Q: The target is a DUF6694 family lipoprotein from Alcanivorax, and the sequence may cover only one domain of it. The binder is a minibinder of 67 residues. How does the starting design sit?

Target sequence: MKGCVRLLFMMVALWLAGCAGPRIDGTSEESLLQTIDQVRASLPEDLHSQFNEALMLVAFSQIGQEYVAATSPEELAAAAEQVRSGLDSLSANQILRQARAIRAREQKMKSRESHRETP
Starting design: MDPGKRLLIRLFRDAARELRRARRRGDREKEARALRNLARIANLLMRIYGMTDEELDELEEEEEEEQ

Structure prediction before any mutation:
Amino acid sequence: MKGCVRLLFMMVALWLAGCAGPRIDGTSEESLLQTIDQVRASLPEDLHSQFNEALMLVAFSQIGQEYVAATSPEELAAAAEQVRSGLDSLSANQILRQARAIRAREQKMKSRESHRETP
Amino acid sequence: MDPGKRLLIRLFRDAARELRRARRRGDREKEARALRNLARIANLLMRIYGMTDEELDELEEEEEEEQ
């Protein structure tokens, strides 16, 4: 009777283990760049491509508005601070999850191009 | 040199790497995304930080030879 609870608990444990690992340190530009490398390295190599795309997508979601409106180096520096703050404390898996959410939103905005490429 | 530039250069290098992976695998959807990301980052680097096409090409070539 309790076998379903054990199975559910193990599935939850797997999810939590996926969140473990190094995190982005966005307190400075140097620490940000160093911890991006560390966080990426914590993933299996076959996920590095997905992580690179995810990182770009998450970063652009945070800086697109600010950079579009920016007219001075000071405004660009403020946008960079927003990116650092938004990435701070995120693990690799958290970045992957945020990118999936953003990508799903983008896919809803497009016509269903995927039906053209696949049956 | 402003603080945001180094981050944009990192993202540019990552996008260039993803473009080459997508072309190697024939993944047209990833290729299109990588090209869009490259164009966006290149525009920011050129418009705001004054980088030239030659400098951007140099960054792209460096990622090609990743160690």
């Amino acid at each position: 009777m309790k076998g379903c609870v054990r199975l559910l608990f193990m599935m939850v444990a797997l999810w939590l283990a996926g969140c473990a690992g190094p995190r982005i340190d966005g307190t400075s530009e140097e620490s940000l760049l160093q911890t991006i490398d560390q966080v990426r390295a914590s993933l299996p190599e076959d996920l590095h491509s997905q992580f690179n795309e995810a990182l770009m997508l998450v970063a652009f979601s945070q800086i697109g508005q600010e950079y579009v409106a920016a007219t001075s180096p000071e405004e660009l520096a403020a946008a960079a601070e927003q990116v650092r703050s938004g990435l701070d404390s995120l693990s690799a898996n958290q970045i992957l999850r945020q990118a999936r959410a953003i990508r799903a939103r983008e896919q809803k905005m497009k016509s269903r191009e995927s039906h053209r490429e696949t049956p | 040199m402003d603080p945001g530039k180094r981050l944009l250069i990192r993202l540019f290098r990552d996008a260039a790497r993803e473009l080459r992976r997508a072309r190697r695998r024939g993944d047209r959807e990833k290729e299109a995304r990588a090209l869009r990301n490259l164009a966006r980052i290149a525009n920011l680097l050129m418009r705001i930080y004054g980088m030239t096409d030659e400098e951007l090409d140099e960054l792209e070539e460096e990622e090609e030879e990743e160690q």

A: Everything here, structures and binding effects alike, is computed, not measured in a laboratory. In the model, the binder lays its first two helices across the target's helices and the loop around target Y67 to P73. On helix 1, R10 forms a salt bridge with target D37 and its side chain hydrogen-bonds to the backbone of target L33. D14 pairs with target R40, and E18 hydrogen-bonds to target S49 and N52. L11 and A15 pack against target M56. On helix 2, R33 pairs with target E53, N37 packs on target M56, R40 and I41 on target F60, L44 on target Y67, and I48 and Y49 on target L76.

Q: Take N37D+R40Q, both on helix 2. Does this design reduce binding to the target?

A: Yes, it is predicted to reduce it, so the starting design remains the incumbent. Before the change, N37 packs on target M56 and R40 on target F60. The model finds no reliable pose for the variant, so its new contacts can't be read. One inference is that a charged aspartate suits the greasy surface of M56 poorly, but the two mutations aren't separated.

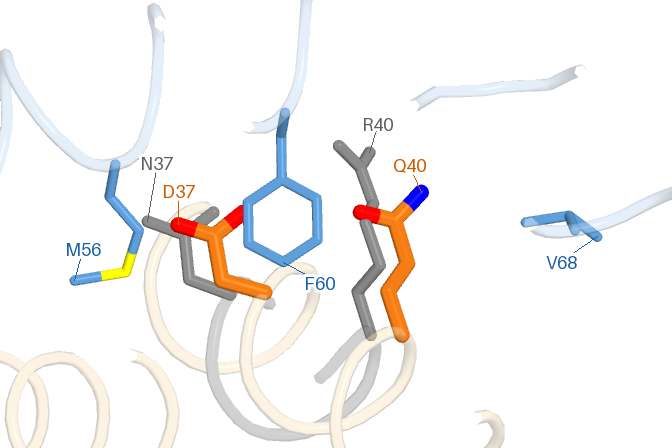
N37D and R40Q near target M56, F60 and V68, with the old side chains in gray, the new ones in orange and the target's residues in blue. Dashes in these pictures mark polar contacts in a single prediction; a bond that most other predictions lack is treated as absent in the text.

Q: Next is P3N+R6K+K30H: the N-terminal loop, helix 1 and helix 2. Is the result a stronger or weaker binder?

A: Far stronger, by prediction, and all three mutations are carried forward. N3 now packs on target A77, where P3 made little contact at all. R6 packed on target E29 and L33; K6 keeps only E29, but its backbone also hydrogen-bonds there, as does the backbone of G4. H30 gives up K30's hydrogen bond to target S49. The gain may come from the better-anchored N-terminus, though the trio can't be untangled.

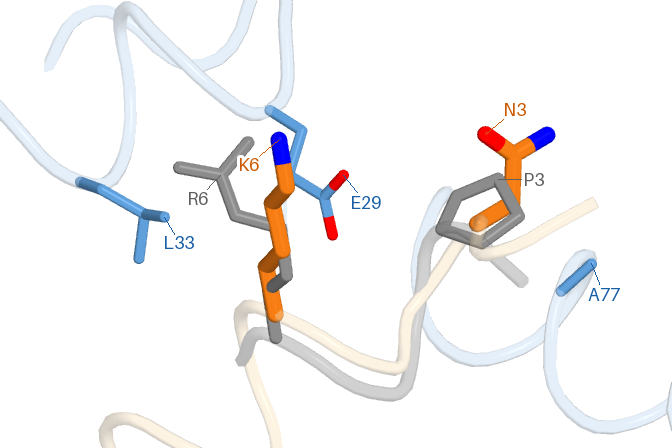
R6K and P3N beside target E29, L33 and A77.

Q: On helix 1, consider K5R+L8I+E18G. Is this design expected to keep, gain or lose binding?

A: It is expected to lose a great deal, and the incumbent stands. K5 and L8 make only slight contacts, with target E29 and L76. E18 does more, hydrogen-bonding to target S49 and N52 and packing on both. Glycine has no side chain to do either, which probably matters, although the variant has no dependable modelled pose and the mutations were made together.

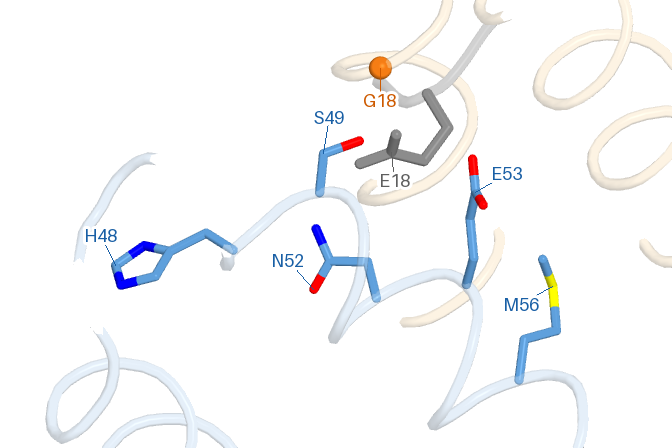
E18G near target H48, S49, N52, E53 and M56.

Q: Would R10N+R47Y, one mutation on each main helix, hurt the binder's grip on the target?

A: Yes, the predicted grip is much weaker, and the incumbent stays. R10 holds target D37 by a salt bridge and the backbone of target L33 by a hydrogen bond, while R47 has no steady contact. Asparagine is uncharged and can't form that salt bridge, a likely part of the loss. The model offers no trustworthy pose to confirm it.

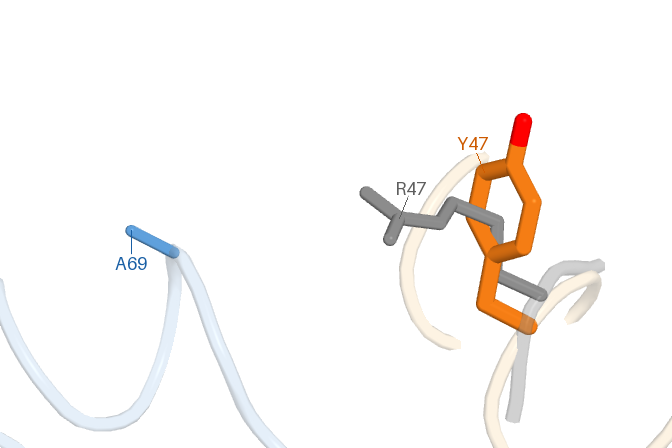
R47Y laid onto the earlier design's pose, near target A69.

Q: Does D2P+D14I, in the N-terminal loop and on helix 1, reduce binding to the target?

A: No, it is predicted to increase it, and both mutations join the incumbent. D2 sat close to target E29, like charge near like; P2 only grazes it. D14 gives up its salt bridge with target R40, and I14 packs on target N52 and M56 instead. Plausibly, greasy contact with M56 repays the lost salt bridge, but D2P may contribute too.

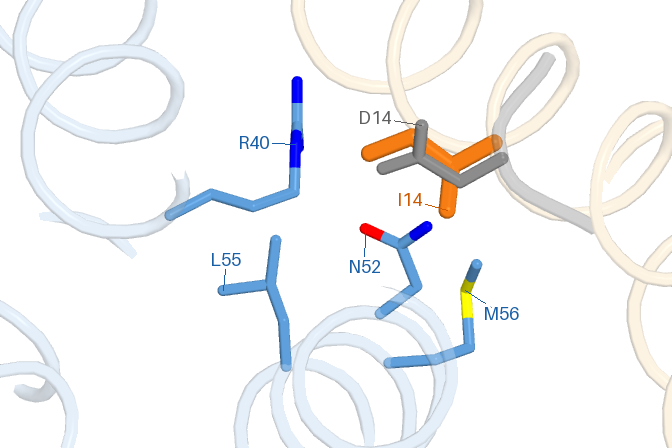
D14I near target R40, N52, L55 and M56.

Q: If E18Q+R40Y were made, on helices 1 and 2, would the result be a stronger or weaker binder?

A: Much weaker, according to the prediction, so neither mutation is kept. Yet Q18 still hydrogen-bonds to target S49 and N52 and adds E53, while Y40 packs on target F60 and also V68. On paper the contacts look as good as before. They don't explain the loss.

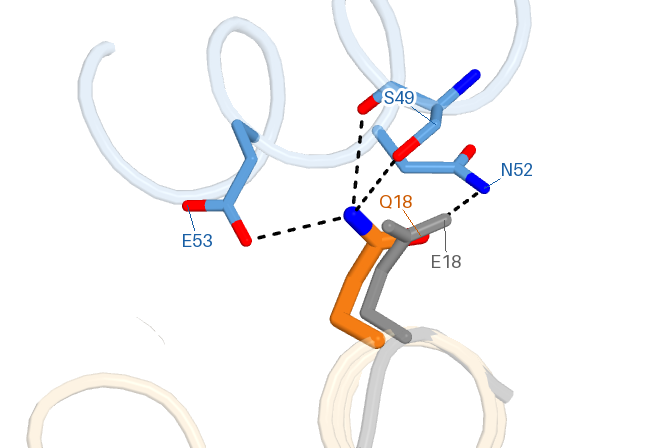
E18Q near target S49, N52 and E53.

Q: Is R10M+R40V, again on helices 1 and 2, expected to keep, gain or lose binding?

A: It is expected to lose binding, and the incumbent is unchanged. M10 packs on target L33 and I36 but drops both the salt bridge with target D37 and the hydrogen bond to the backbone of L33. V40 has only a light touch on target F60 and V68. The likeliest cost is leaving D37 without its charged partner, though V40 could share the blame.

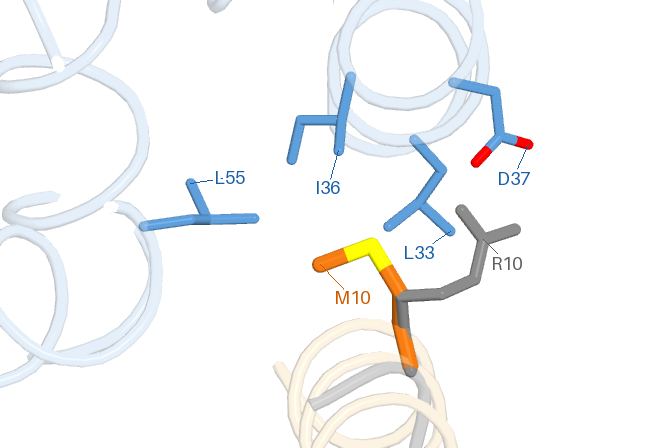
R10M near target L33, I36, D37 and L55.

Q: Would R33Y+N37F, both on helix 2, hurt the binder's grip on the target?

A: Yes, predicted binding is weaker, and the incumbent remains. F37 packs on target M56, L57 and F60, more than N37 reached. Y33, however, loses R33's salt bridge with target E53, and L11 no longer packs on M56. The added aromatic surface apparently doesn't make up for these losses, though the pair can't be divided.

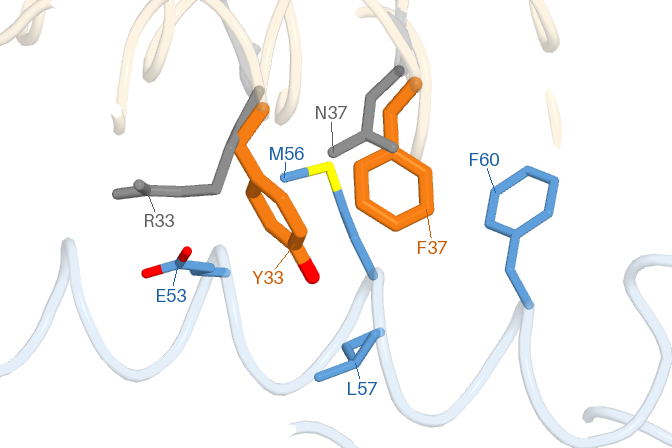
N37F and R33Y near target E53, M56, L57 and F60.

Q: Does E18A+R21L, on helix 1, reduce binding to the target?

A: Yes, the predicted reduction is large, and the incumbent holds its place. A18 has no steady contact where E18 hydrogen-bonded to target S49 and N52. L21 only brushes S49, on which R21 packed. H30 picks up a hydrogen bond to target E53, evidently too little. Alanine can't replace E18's polar contacts, a probable reason for much of the loss.

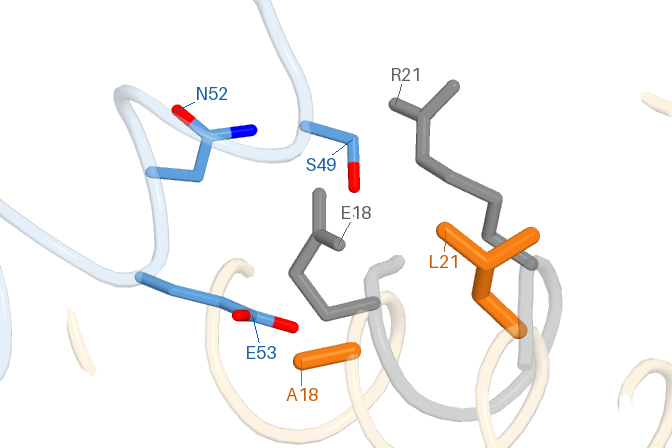
E18A and R21L near target S49, N52 and E53.

Q: If E18Q+R25K+R40M were made, the first two on helix 1 and the third on helix 2, would the result be a stronger or weaker binder?

A: Far weaker, by prediction, and nothing is carried forward. E18 holds target S49 and N52, R25 scarcely meets S49, and R40 packs on target F60. No pose for the variant can be trusted, so the contacts can't say which mutation does the damage.

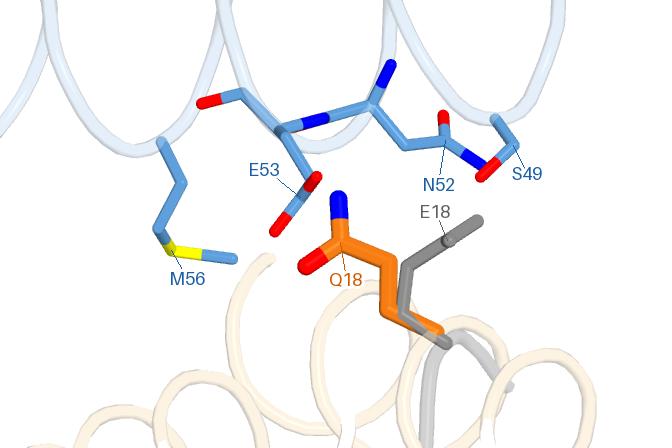
E18Q laid onto the earlier design's pose, near target S49, N52, E53 and M56.

Q: Is I14L+E18D, on helix 1, expected to keep, gain or lose binding?

A: It is expected to lose much of it, and the incumbent stays. L14 still packs on target N52 but no longer on M56. D18 keeps a hydrogen bond to target S49, loses the one to N52, and lies near target E53. Two negative charges that close should repel, which may be part of the cost, but the mutations weren't separated.

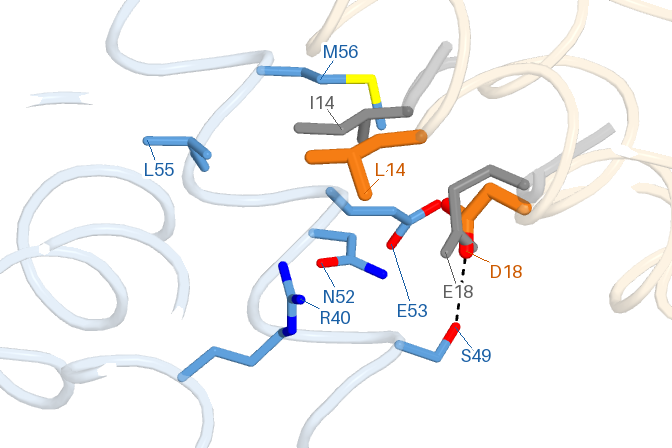
E18D and I14L near target R40, S49, N52, E53, L55 and M56.

Q: Would N3I+A15L, in the N-terminal loop and on helix 1, hurt the binder's grip on the target?

A: Yes, the modelled grip is far weaker, and the incumbent is kept. I3 packs on target A77, and L15 packs on target M56, which A15 hardly reached. The contacts therefore don't account for the loss. Leucine is bulkier than alanine, so crowding is possible, but that is only a guess.

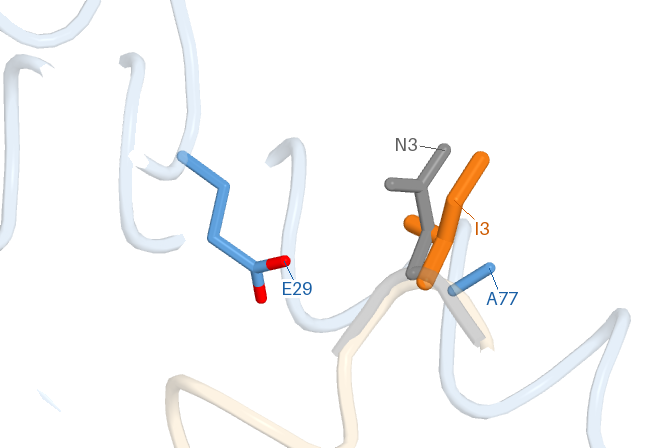
N3I near target E29 and A77.

Q: Does K5R+N37M+Y49K, the first on helix 1 and the others on helix 2, reduce binding to the target?

A: Yes, by a wide margin in the prediction, and the incumbent stays. R5 touches target E29 as lightly as K5 did, and M37 packs on target M56 and adds F60. But K49 has no steady contact where Y49 packed on target L76, and L8 loses its packing on target Y67 and L76. Swapping an aromatic ring for a charge beside L76 is a plausible cause, not an isolated one.

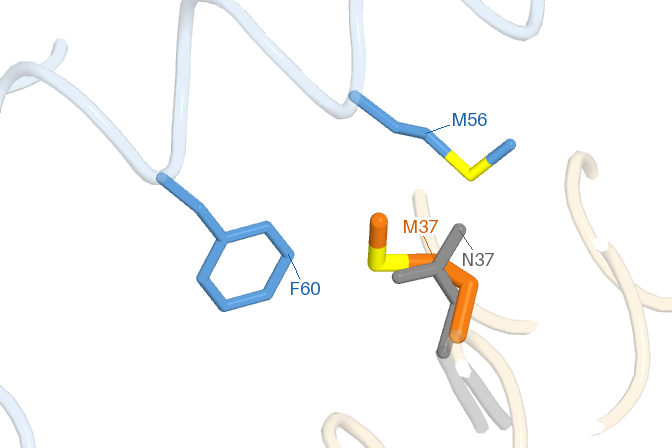
N37M near target M56 and F60.

Q: If K6A+E65A were made, on helix 1 and the C-terminal helix 3, would the result be a stronger or weaker binder?

A: Stronger, by prediction, and both mutations are carried forward. K6 packs on target E29 and forms a salt bridge with target E30; A6 keeps only the packing on E29. Position 65 has no steady contact before or after. Losing a salt bridge doesn't explain a gain, so the reason stays open, as does each mutation's share.

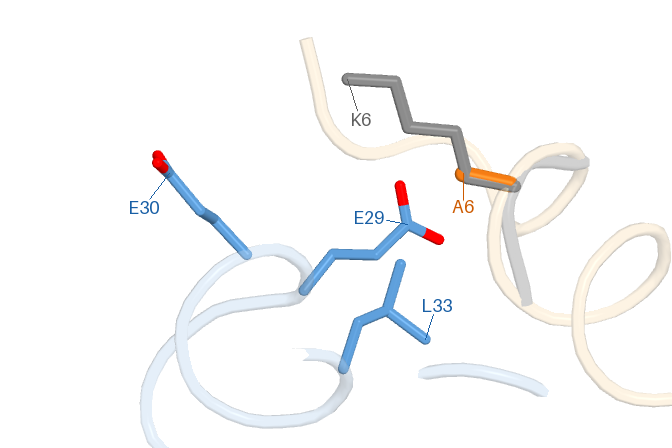
K6A near target E29, E30 and L33.

Q: Is A6E+R40L, on helices 1 and 2, expected to keep, gain or lose binding?

A: It is expected to lose a great deal, and the incumbent stands. A6 packs on target E29, and R40 now packs on target Y67. A glutamate at position 6 would probably put negative charge near negative E29, an unfavorable pairing. The variant has no reliable pose to show it, and R40L may also contribute.

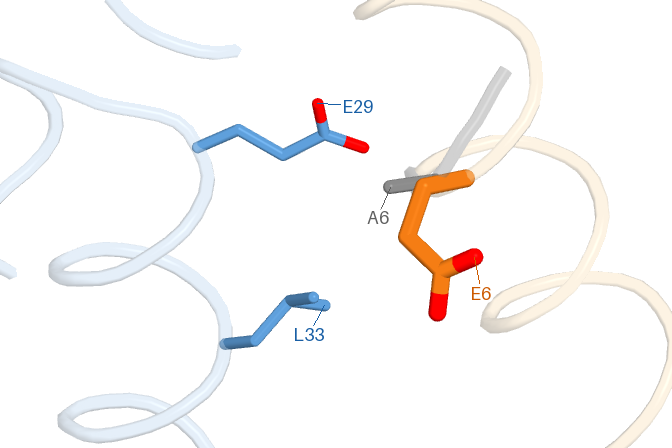
A6E near target E29 and L33.

Q: Would R40G+E61R, on helices 2 and 3, hurt the binder's grip on the target?

A: No, predicted binding holds steady, and with no gain the incumbent is kept. G40 loses the packing on target Y67, while position 61 has no steady contact either way. H30 now packs on target E53. The simplest reading is that R40's contact is worth little here.

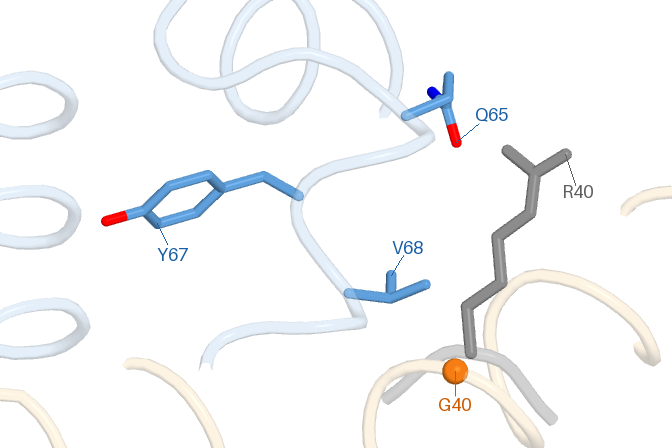
R40G near target Q65, Y67 and V68.

Q: Which design leads overall, and how does it hold the target?

A: The leader is the incumbent that took in K6A+E65A. It differs from the starting design by D2P, P3N, R6A, D14I, K30H and E65A, and its predicted binding is far stronger.

Final design: MPNGKALLIRLFRIAARELRRARRRGDREHEARALRNLARIANLLMRIYGMTDEELDELEEEEEAEQ

The backbones of G4 and L7 hydrogen-bond to target E29. R10, E18 and R33 keep their polar contacts, I14 packs on target N52 and M56, and I48 lies along target T71 to L76.

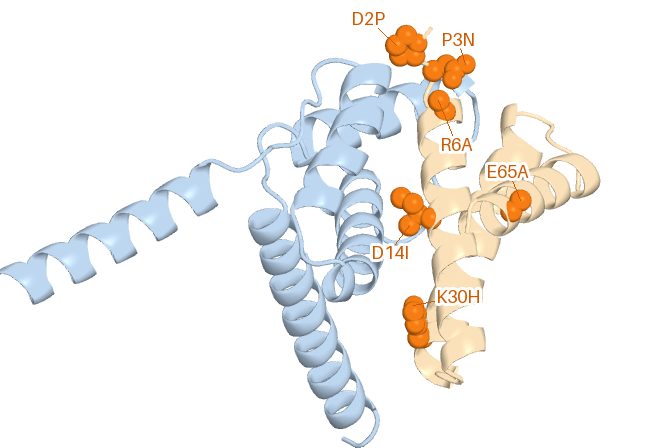
The whole final complex, with the target in pale blue, the binder in pale orange and the side chains that differ from the start as orange spheres.

Q: What does this target want from a binder?

A: The predictions favor a greasy helical face with a few well-placed charges. Keep arginine at 10 for target D37 and at 33 for target E53; every design that replaced either was predicted weaker. Keep glutamate at 18 for target S49 and N52: glycine, alanine, glutamine and aspartate all appear in much weaker designs, though always with other mutations. Position 14 favors isoleucine against target M56. Position 37 is best left as asparagine, since aspartate, phenylalanine and methionine all came in weaker designs, again never alone. Y49 looks worth keeping beside target L76.

Near target E29, a small alanine at position 6 does well, and added negative charge is best avoided. Position 40 seems tolerant, since glycine holds steady there, so the losses seen with other residues at 40 may belong to their partners. Above all, more contact isn't automatically better: several designs gained packing and were still predicted to bind less well.